# Substitutions in a minibinder against a STAS domain protein

The target is a STAS domain-containing protein from Actinomycetes.

Target sequence: MTDTLPSITSVPVRSARQHLQMATQWQDLDLAIVTVSGDLDATTTDVLLDYALSKVVLCHRMVLDLTDVDFFACEGYSMLKTLECRCIMAEVALTVLTGPAVRRVLKVCEYAARHDGMPAGM

Starting binder sequence: SEDFWFLIRSLKRRVPKRPEYQLLYRRFLQSGAGARQMEEAAEEVEASEDIDELIEELAQAIYRQIEAALNQ

Folding the sequences together gives this model.
Amino acid sequence: MTDTLPSITSVPVRSARQHLQMATQWQDLDLAIVTVSGDLDATTTDVLLDYALSKVVLCHRMVLDLTDVDFFACEGYSMLKTLECRCIMAEVALTVLTGPAVRRVLKVCEYAARHDGMPAGM
Amino acid sequence: SEDFWFLIRSLKRRVPKRPEYQLLYRRFLQSGAGARQMEEAAEEVEASEDIDELIEELAQAIYRQIEAALNQ
Repeated sequence: MTDTLPSITSVPVRSARQHLQMATQWQDLDLAIVTVSGDLDATTTDVLLDYALSKVVLCHRMVLDLTDVDFFACEGYSMLKTLECRCIMAEVALTVLTGPAVRRVLKVCEYAARHDGMPAGM
Repeated sequence: SEDFWFLIRSLKRRVPKRPEYQLLYRRFLQSGAGARQMEEAAEEVEASEDIDELIEELAQAIYRQIEAALNQ
């Protein structure tokens, strides 16, 4: 049912400011550098996760470069945790590069997760 | 499923970290036939009661295919 495996990376038309762009560059024997730009929200995080996971099966090291991400919702935190778990299972060394937009949200989500509090607090 | 990822892990552990092996490993998984074989193997594991043993058997069989391609 969910194994229509092919490319979820074909985004034909961008609506105003709601888009996701992803690319992969291969370096060395086994490094995948995945660069991401646009918005990571409830409608796009699954697209990125599936894309990144398709590269995890192929590499031993991955850099997920989120420095150009303009908007990052809390669903992105959950997506990153899932990706981290899959990388551990597949023995992939994961490095995530963040910019200010992502970093701000990650700090809030990490604090809420450690203190069992709700992110919606403020 | 988690079984798919355990199969991937087992296969990765068997493939030597040398350029020729890694190249063929990636080509195998990026091929349509290789991708289908991995998905079918994962489904077989999910249906089994002895998943740990089956994972190792399937990973070994798939690795032998990659190794055989290297010797061509």

All structures and effects described here come from computational prediction, and real binding may differ.

1. The mutant with binder arginine 9 to glutamate and arginine 13 to alanine shows a large loss in predicted affinity against the starting design, our first baseline. In that design, Arg9 lies against target Met89 and Glu91, and Arg13 forms a salt bridge with Glu91. The mutant has no reliable placement, plausibly because it removes positive charge and brings an acid near that glutamate.

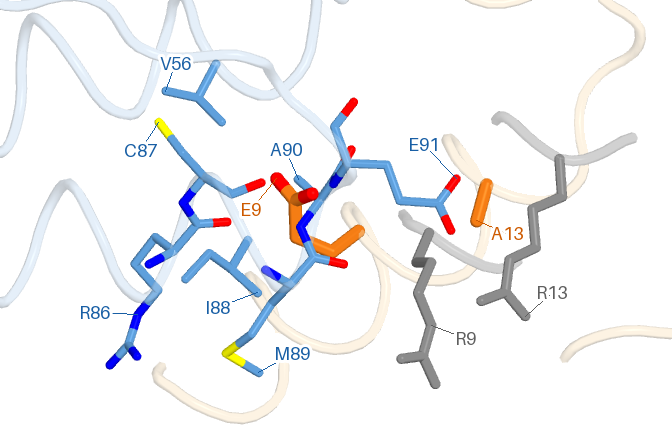
Arginine 9 to glutamate and arginine 13 to alanine near target Met89 and Glu91, with old side chains gray, new ones orange and target residues blue. These views use one predicted model apiece and draw its polar contacts as dashes; only those that persist from model to model count as bonds in the text.

2. For lysine 12 to leucine, glutamate 39 to lysine and glutamate 43 to lysine, the prediction is much worse binding. Baseline Lys12 donates hydrogen bonds to the target backbone at Val56, Cys59 and Ala90, which a leucine side chain cannot do. That may explain why no convincing complex emerges, since Glu39 only touches target Leu5 and Glu43 has no lasting contact.

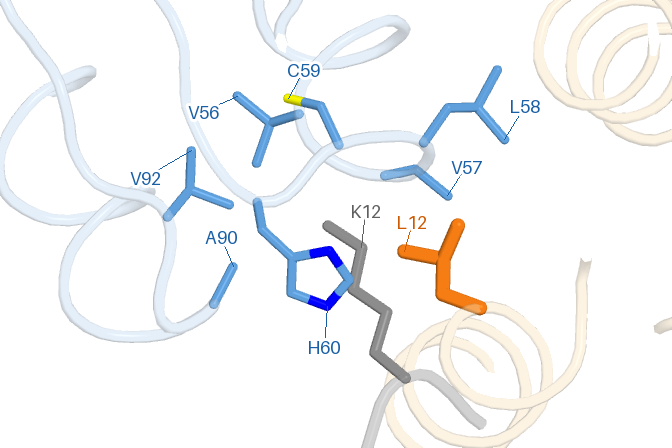
Lysine 12 to leucine, with target Val56, Cys59 and Ala90.

3. Changing arginine 9 to alanine, lysine 12 to valine and glutamate 39 to methionine is expected to weaken binding greatly. The mutant's position is uncertain, but alanine lacks the reach of Arg9, and valine cannot replace the hydrogen bonds of Lys12. Either loss could be responsible.

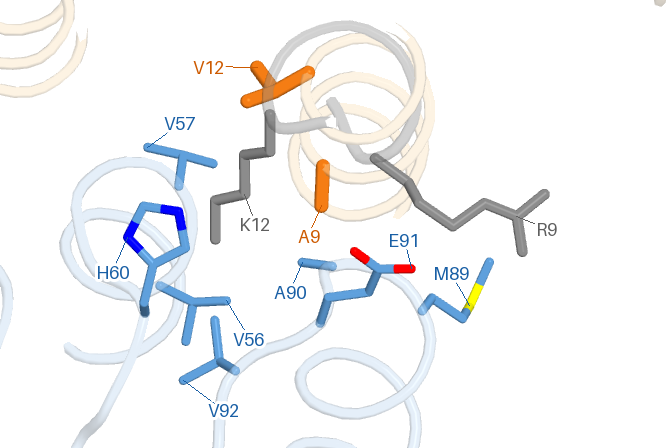
Lysine 12 to valine and arginine 9 to alanine, with target Val56, Met89 and Glu91.

4. The mutant with tryptophan 5 to leucine and arginine 18 to phenylalanine shows a large loss in computed affinity and no dependable binding geometry. Baseline Trp5 rests against target Leu53, Val56, Val57, Arg86, Met89 and Ala90, whereas Arg18 only grazes target Leu29. Leucine is probably too small to cover the tryptophan's broad, mostly nonpolar patch.

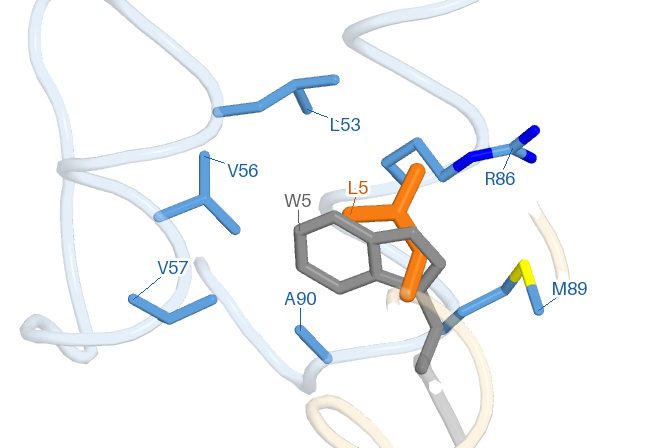
Tryptophan 5 to leucine, with target Leu53, Val57 and Met89.

5. For tryptophan 5 to lysine and glutamine 22 to arginine, much worse binding is predicted. Gln22 normally touches target Leu29, but this mutant cannot be placed with confidence. The likelier cause is at position 5, where a flexible, charged chain replaces a flat ring among hydrophobic target residues.

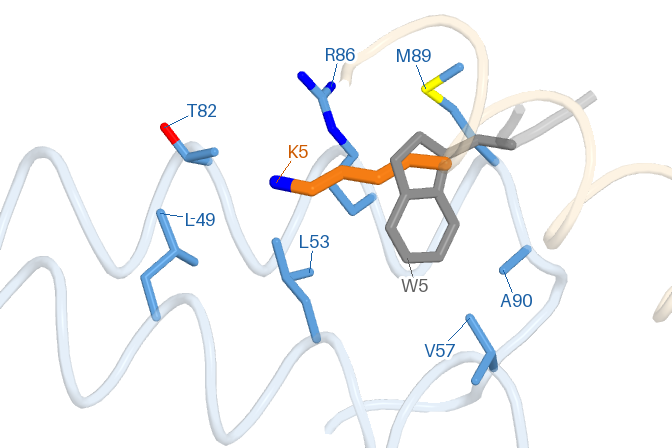
Tryptophan 5 to lysine, with target Leu53, Val57 and Arg86.

6. Changing glutamate 2 to arginine and glutamine 22 to aspartate weakens modelled binding. Position 2 still touches target Met89 and position 22 still touches target Leu29, so the contacts do not explain the loss. A charged aspartate may simply be a poor neighbor for leucine.

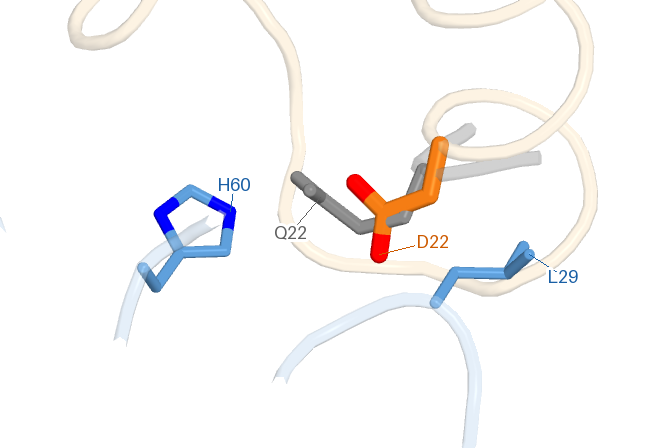
Glutamine 22 to aspartate, with target Leu29 and His60.

7. The mutant with glutamate 2 to lysine and glutamate 39 to serine shows essentially no change in predicted affinity. Lys2 keeps the contact with target Met89, while Ser39 lets go of target Leu5. Elsewhere, Lys12 gains target Val57 and Arg9 loses Met89. Neither glutamate seems essential, but the substitutions are not carried forward.

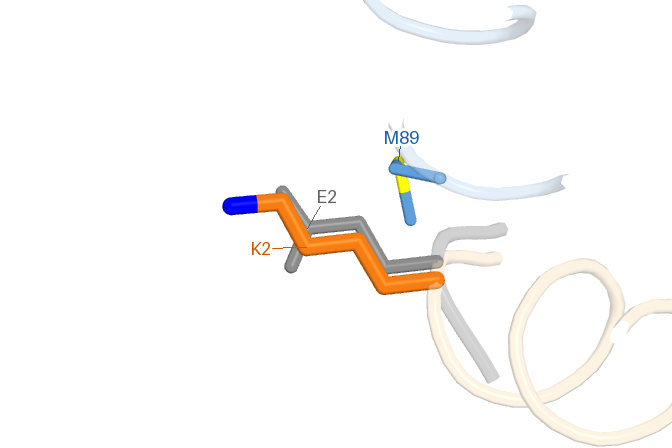
Glutamate 2 to lysine, with target Met89.

8. For binder arginine 26 to glutamate, leucine 29 to methionine and glutamate 39 to aspartate, the expectation is much worse binding. Baseline Arg26 lies against target Trp26 and Leu58 and hydrogen bonds to the backbone of target Leu29. The binder's own Leu29 meets target Val57 and Leu58. The mutant finds no clear placement, perhaps because glutamate cannot donate that bond, although altered packing could contribute.

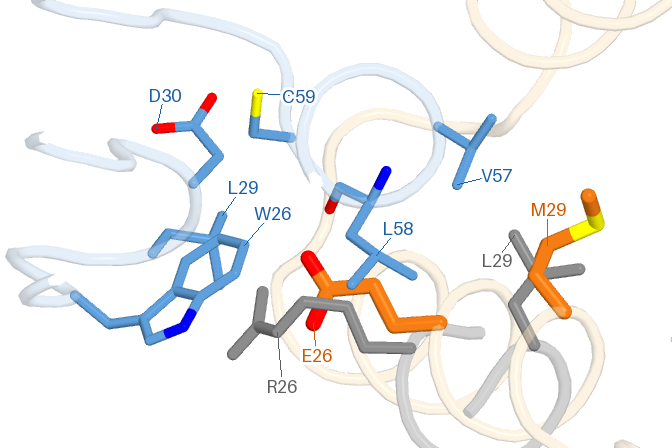
Binder arginine 26 to glutamate and leucine 29 to methionine, with target Trp26, Leu29, Val57 and Leu58.

9. Changing isoleucine 8 to valine, arginine 13 to tyrosine and glutamate 39 to methionine sharply weakens predicted binding and leaves the complex ill defined. Ile8 only brushes target Val57 and Ala90 in the baseline. Losing the Arg13 salt bridge to target Glu91 without a suitable polar replacement is one possible cause, but no substitution is isolated.

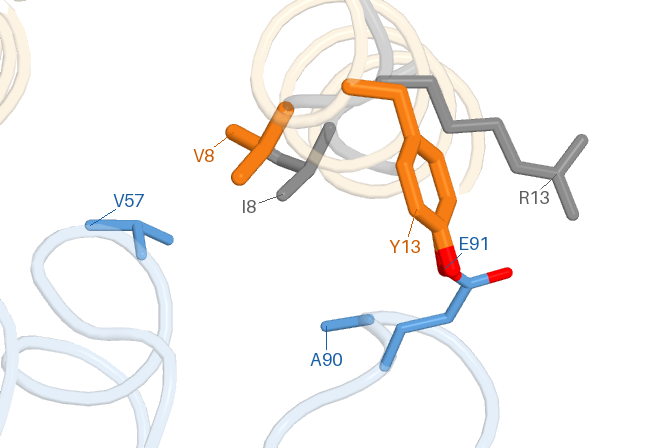
Isoleucine 8 to valine and arginine 13 to tyrosine, with target Val57, Ala90 and Glu91.

10. The mutant with arginine 13 to asparagine, lysine 17 to tyrosine and glutamate 43 to lysine has about the same computed affinity, and the baseline stands. Asn13 hydrogen bonds to target Glu91. Tyr17 leaves target His60 for target Leu29 and Asp30, bonding to the leucine's backbone. Binder Lys12 picks up His60, while Trp5 loses target Ala90 and Arg9 loses target Met89. The salt bridge thus appears replaceable when other polar contacts compensate.

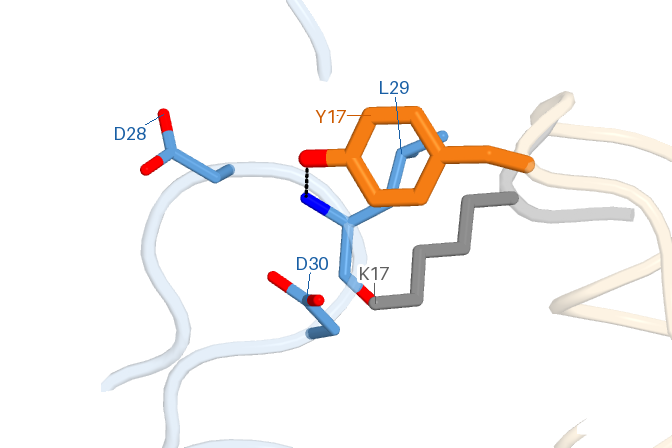
Lysine 17 to tyrosine, with target Asp28, Leu29 and Asp30.

11. For arginine 9 to alanine, lysine 12 to serine and lysine 17 to leucine, the prediction is far worse binding, with no trustworthy complex. Serine can form hydrogen bonds but is probably too short to span the target backbone groups that Lys12 reaches. The contacts of Arg9 with target Glu91 and of Lys17 with target His60 may also be missed.

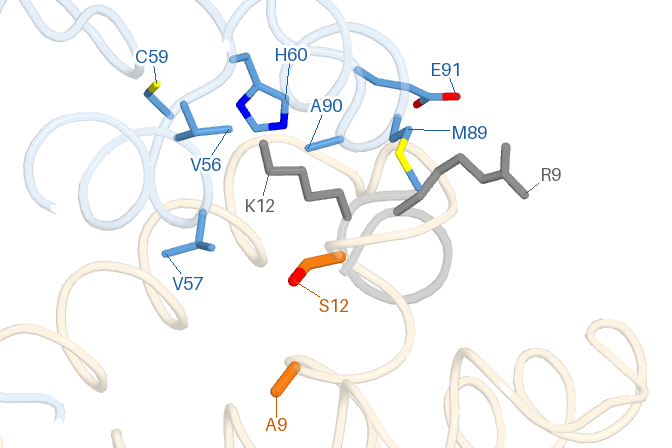
Lysine 12 to serine and arginine 9 to alanine, with target Val56, Cys59, Ala90 and Glu91.

12. Changing glutamine 22 to leucine and leucine 23 to arginine strengthens predicted binding. Leu22 offers target Leu29 a nonpolar partner, and Arg23 reaches the same residue from a position that previously made no stable contact. Binder Tyr25 also settles against target Leu58. Better coverage of these target leucines probably explains the gain, and both substitutions enter the baseline.

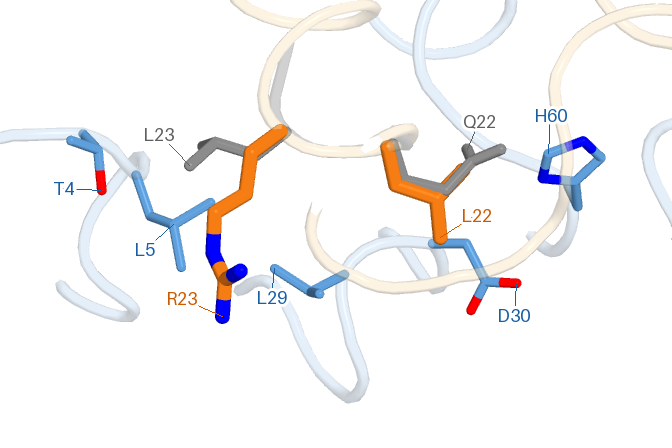
Glutamine 22 to leucine and leucine 23 to arginine, with target Leu29, Asp30 and His60.

13. The mutant with glutamate 2 to isoleucine, arginine 9 to valine and arginine 23 to isoleucine shows a large loss in modelled affinity. Ile23 retains target Leu29, but Ile2 loses target Met89, and Val9 trades target Met89 and Glu91 for Ala90. The binder shifts, bringing Leu22 against target Asp30 and His60 while separating Phe4, Lys17 and Tyr25 from their packing partners, target Val57, His60 and Leu58. The damage therefore seems to extend across both contacting helices.

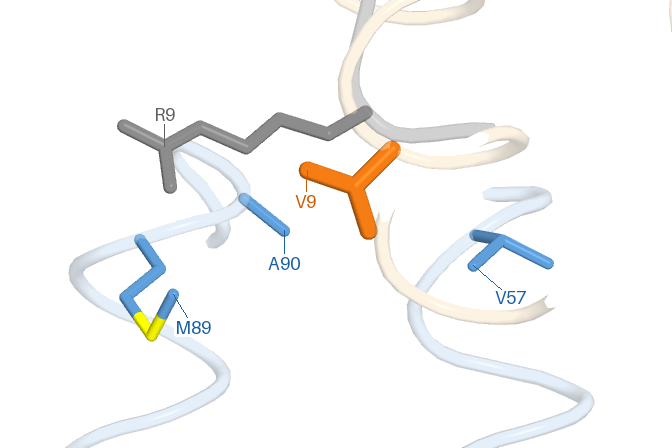
Arginine 9 to valine, with target Val57, Met89 and Ala90.

14. For phenylalanine 4 to tryptophan, tryptophan 5 to methionine and arginine 23 to aspartate, worse binding is expected. Met5 keeps only target Arg86 and Met89 from the tryptophan's patch, Trp4 hardly reaches target Val57, and Asp23 loses target Leu29. Binder Arg13 and Tyr25 also lose packing. New contacts, including a salt bridge from Lys17 to target Asp30, apparently cannot offset the reduced nonpolar coverage.

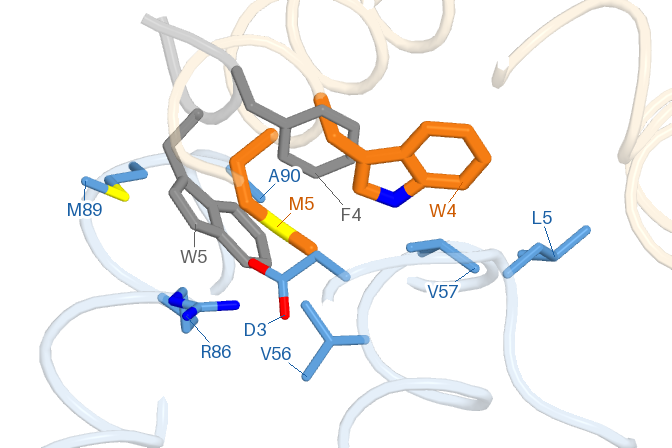
Tryptophan 5 to methionine and phenylalanine 4 to tryptophan, with target Val57, Arg86 and Met89.

15. Changing lysine 17 to leucine and arginine 26 to methionine greatly weakens computed binding, and no credible placement remains. Methionine is long, but it cannot reproduce the hydrogen bond from Arg26 to the backbone of target Leu29. Leucine also removes a polar group beside target His60, so either substitution could be at fault.

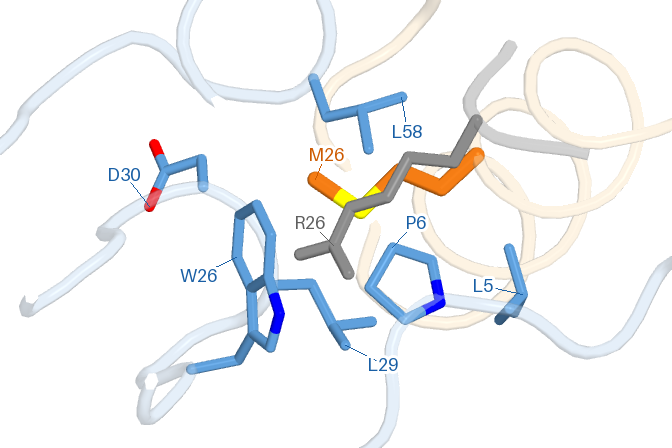
Arginine 26 to methionine, with target Trp26, Leu29 and Leu58.

16. The mutant with glutamate 2 to lysine and leucine 22 to phenylalanine shows about the same predicted affinity and is not kept. Lys2 still meets target Met89. Phe22 spreads beyond target Leu29 to Asp30, Leu58, Cys59 and His60, and binder Arg26 gains a hydrogen bond to the target Leu58 backbone. However, binder Lys17, Pro19 and Tyr25 lose packing, suggesting that the ring gains contacts at its neighbors' expense.

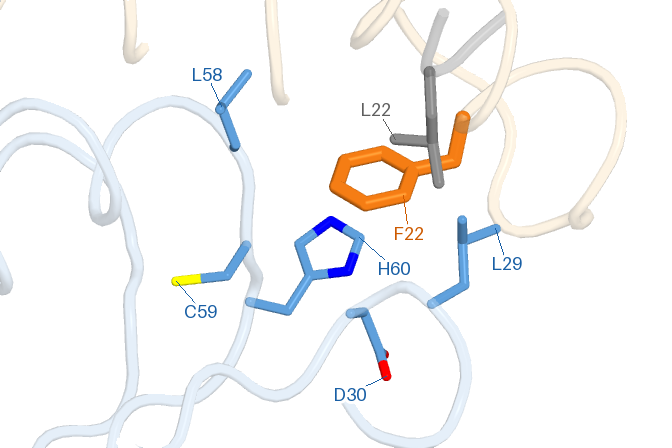
Leucine 22 to phenylalanine, with target Leu29, Leu58 and His60.

17. For arginine 13 to leucine, proline 19 to threonine and glutamine 30 to tryptophan, the prediction is much worse binding with an unresolved geometry. Leucine offers target Glu91 no polar partner, threonine replaces a rigid residue beside target Leu29, and tryptophan may crowd the place where Gln30 meets target Leu58. These effects cannot be separated here.

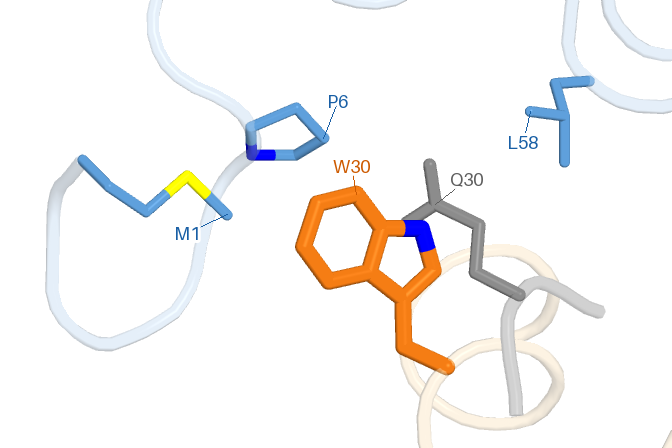
Glutamine 30 to tryptophan, with target Met1, Pro6 and Leu58.

18. Changing lysine 17 to arginine, arginine 26 to glutamine and valine 45 to isoleucine is predicted to strengthen binding. Arg17 keeps target His60 and adds a salt bridge to target Asp30, despite the nearby positive charge of target Arg61. Gln26 exchanges packing on target Trp26 for Leu58 and hydrogen bonds to the target backbone at both Leu29 and Leu58. Ile45 makes no persistent contact, and Pro19 loses target Leu29. The new polar bonds are the likeliest source of the gain, and all three substitutions join the baseline.

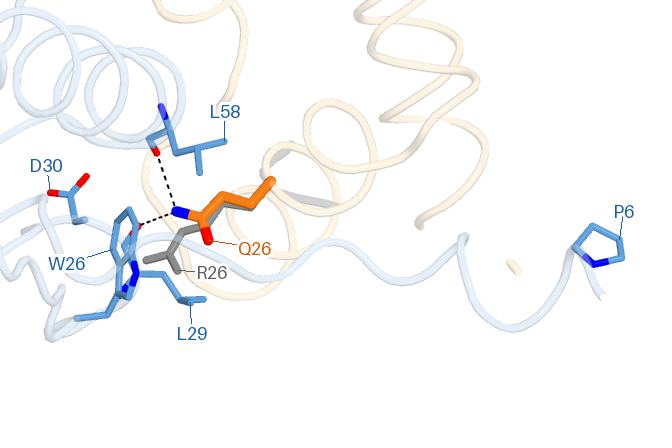
Arginine 26 to glutamine, with target Trp26, Leu29 and Leu58.

19. The mutant with arginine 9 to lysine, arginine 23 to phenylalanine and glutamine 30 to tyrosine shows a loss in expected affinity. Lys9 keeps target Glu91 but swaps Met89 for Ala90, Phe23 loses target Leu29, and Tyr30 moves from target Leu58 to Ser54. As the binder shifts, its Lys12 and Arg17 gain contacts, but Phe4, Trp5 and Phe6 lose target Val57, Ala90 and Met89, respectively. The lost packing probably outweighs the additions.

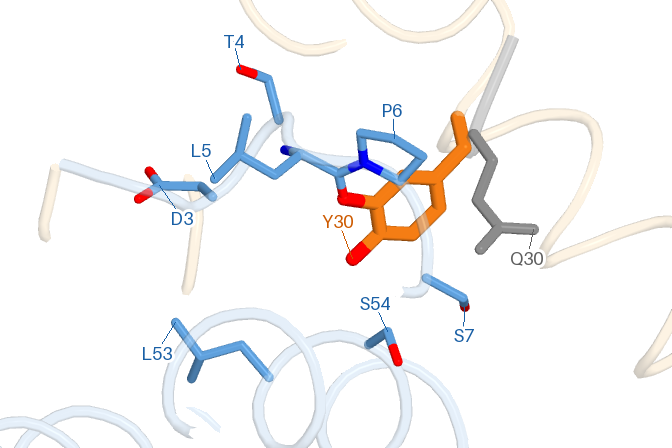
Glutamine 30 to tyrosine, with target Leu53 and Ser54.

The best design is mutant 18, which is predicted to bind far better than the start. It carries glutamine 22 to leucine, leucine 23 to arginine, lysine 17 to arginine, arginine 26 to glutamine and valine 45 to isoleucine.

Final binder sequence: SEDFWFLIRSLKRRVPRRPEYLRLYQRFLQSGAGARQMEEAAEEIEASEDIDELIEELAQAIYRQIEAALNQ

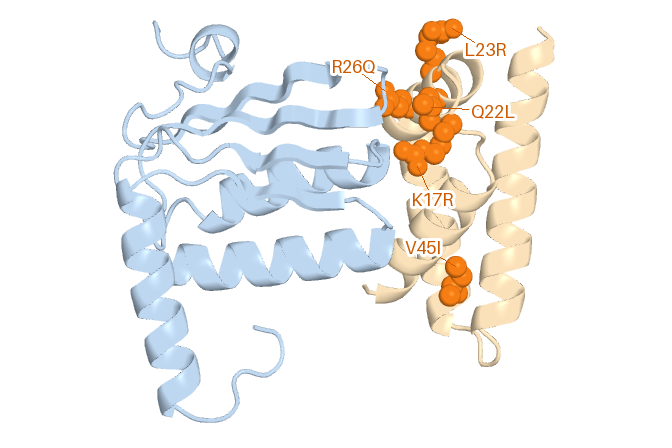
The final complex, with the target pale blue, the binder pale orange and side chains that differ from the start as orange spheres.

On the binder's first helix, the predictions favor tryptophan at position 5, flanked by Phe4 and Phe6, to cover the nonpolar surface around target Val57 and Met89. They also favor lysine at 12 to reach the target backbone, arginine at 9, and a partner for target Glu91 at 13, either arginine or possibly asparagine. In the loop and second helix, they favor arginine at 17 beside target Asp30, leucine at 22 and arginine at 23 against target Leu29, and a hydrogen bond donor such as glutamine at 26. Binder Tyr25, Leu29 and Gln30 complete the packing around target Leu58.

Binder positions 2, 39 and 43 tolerate some change. The predictions disfavor smaller or charged residues at 5, replacement of Arg9 or Lys12, side chains unable to donate hydrogen bonds at 13, 17 or 26, and large aromatics at 30. Because every mutant combines substitutions, each of these preferences remains an inference.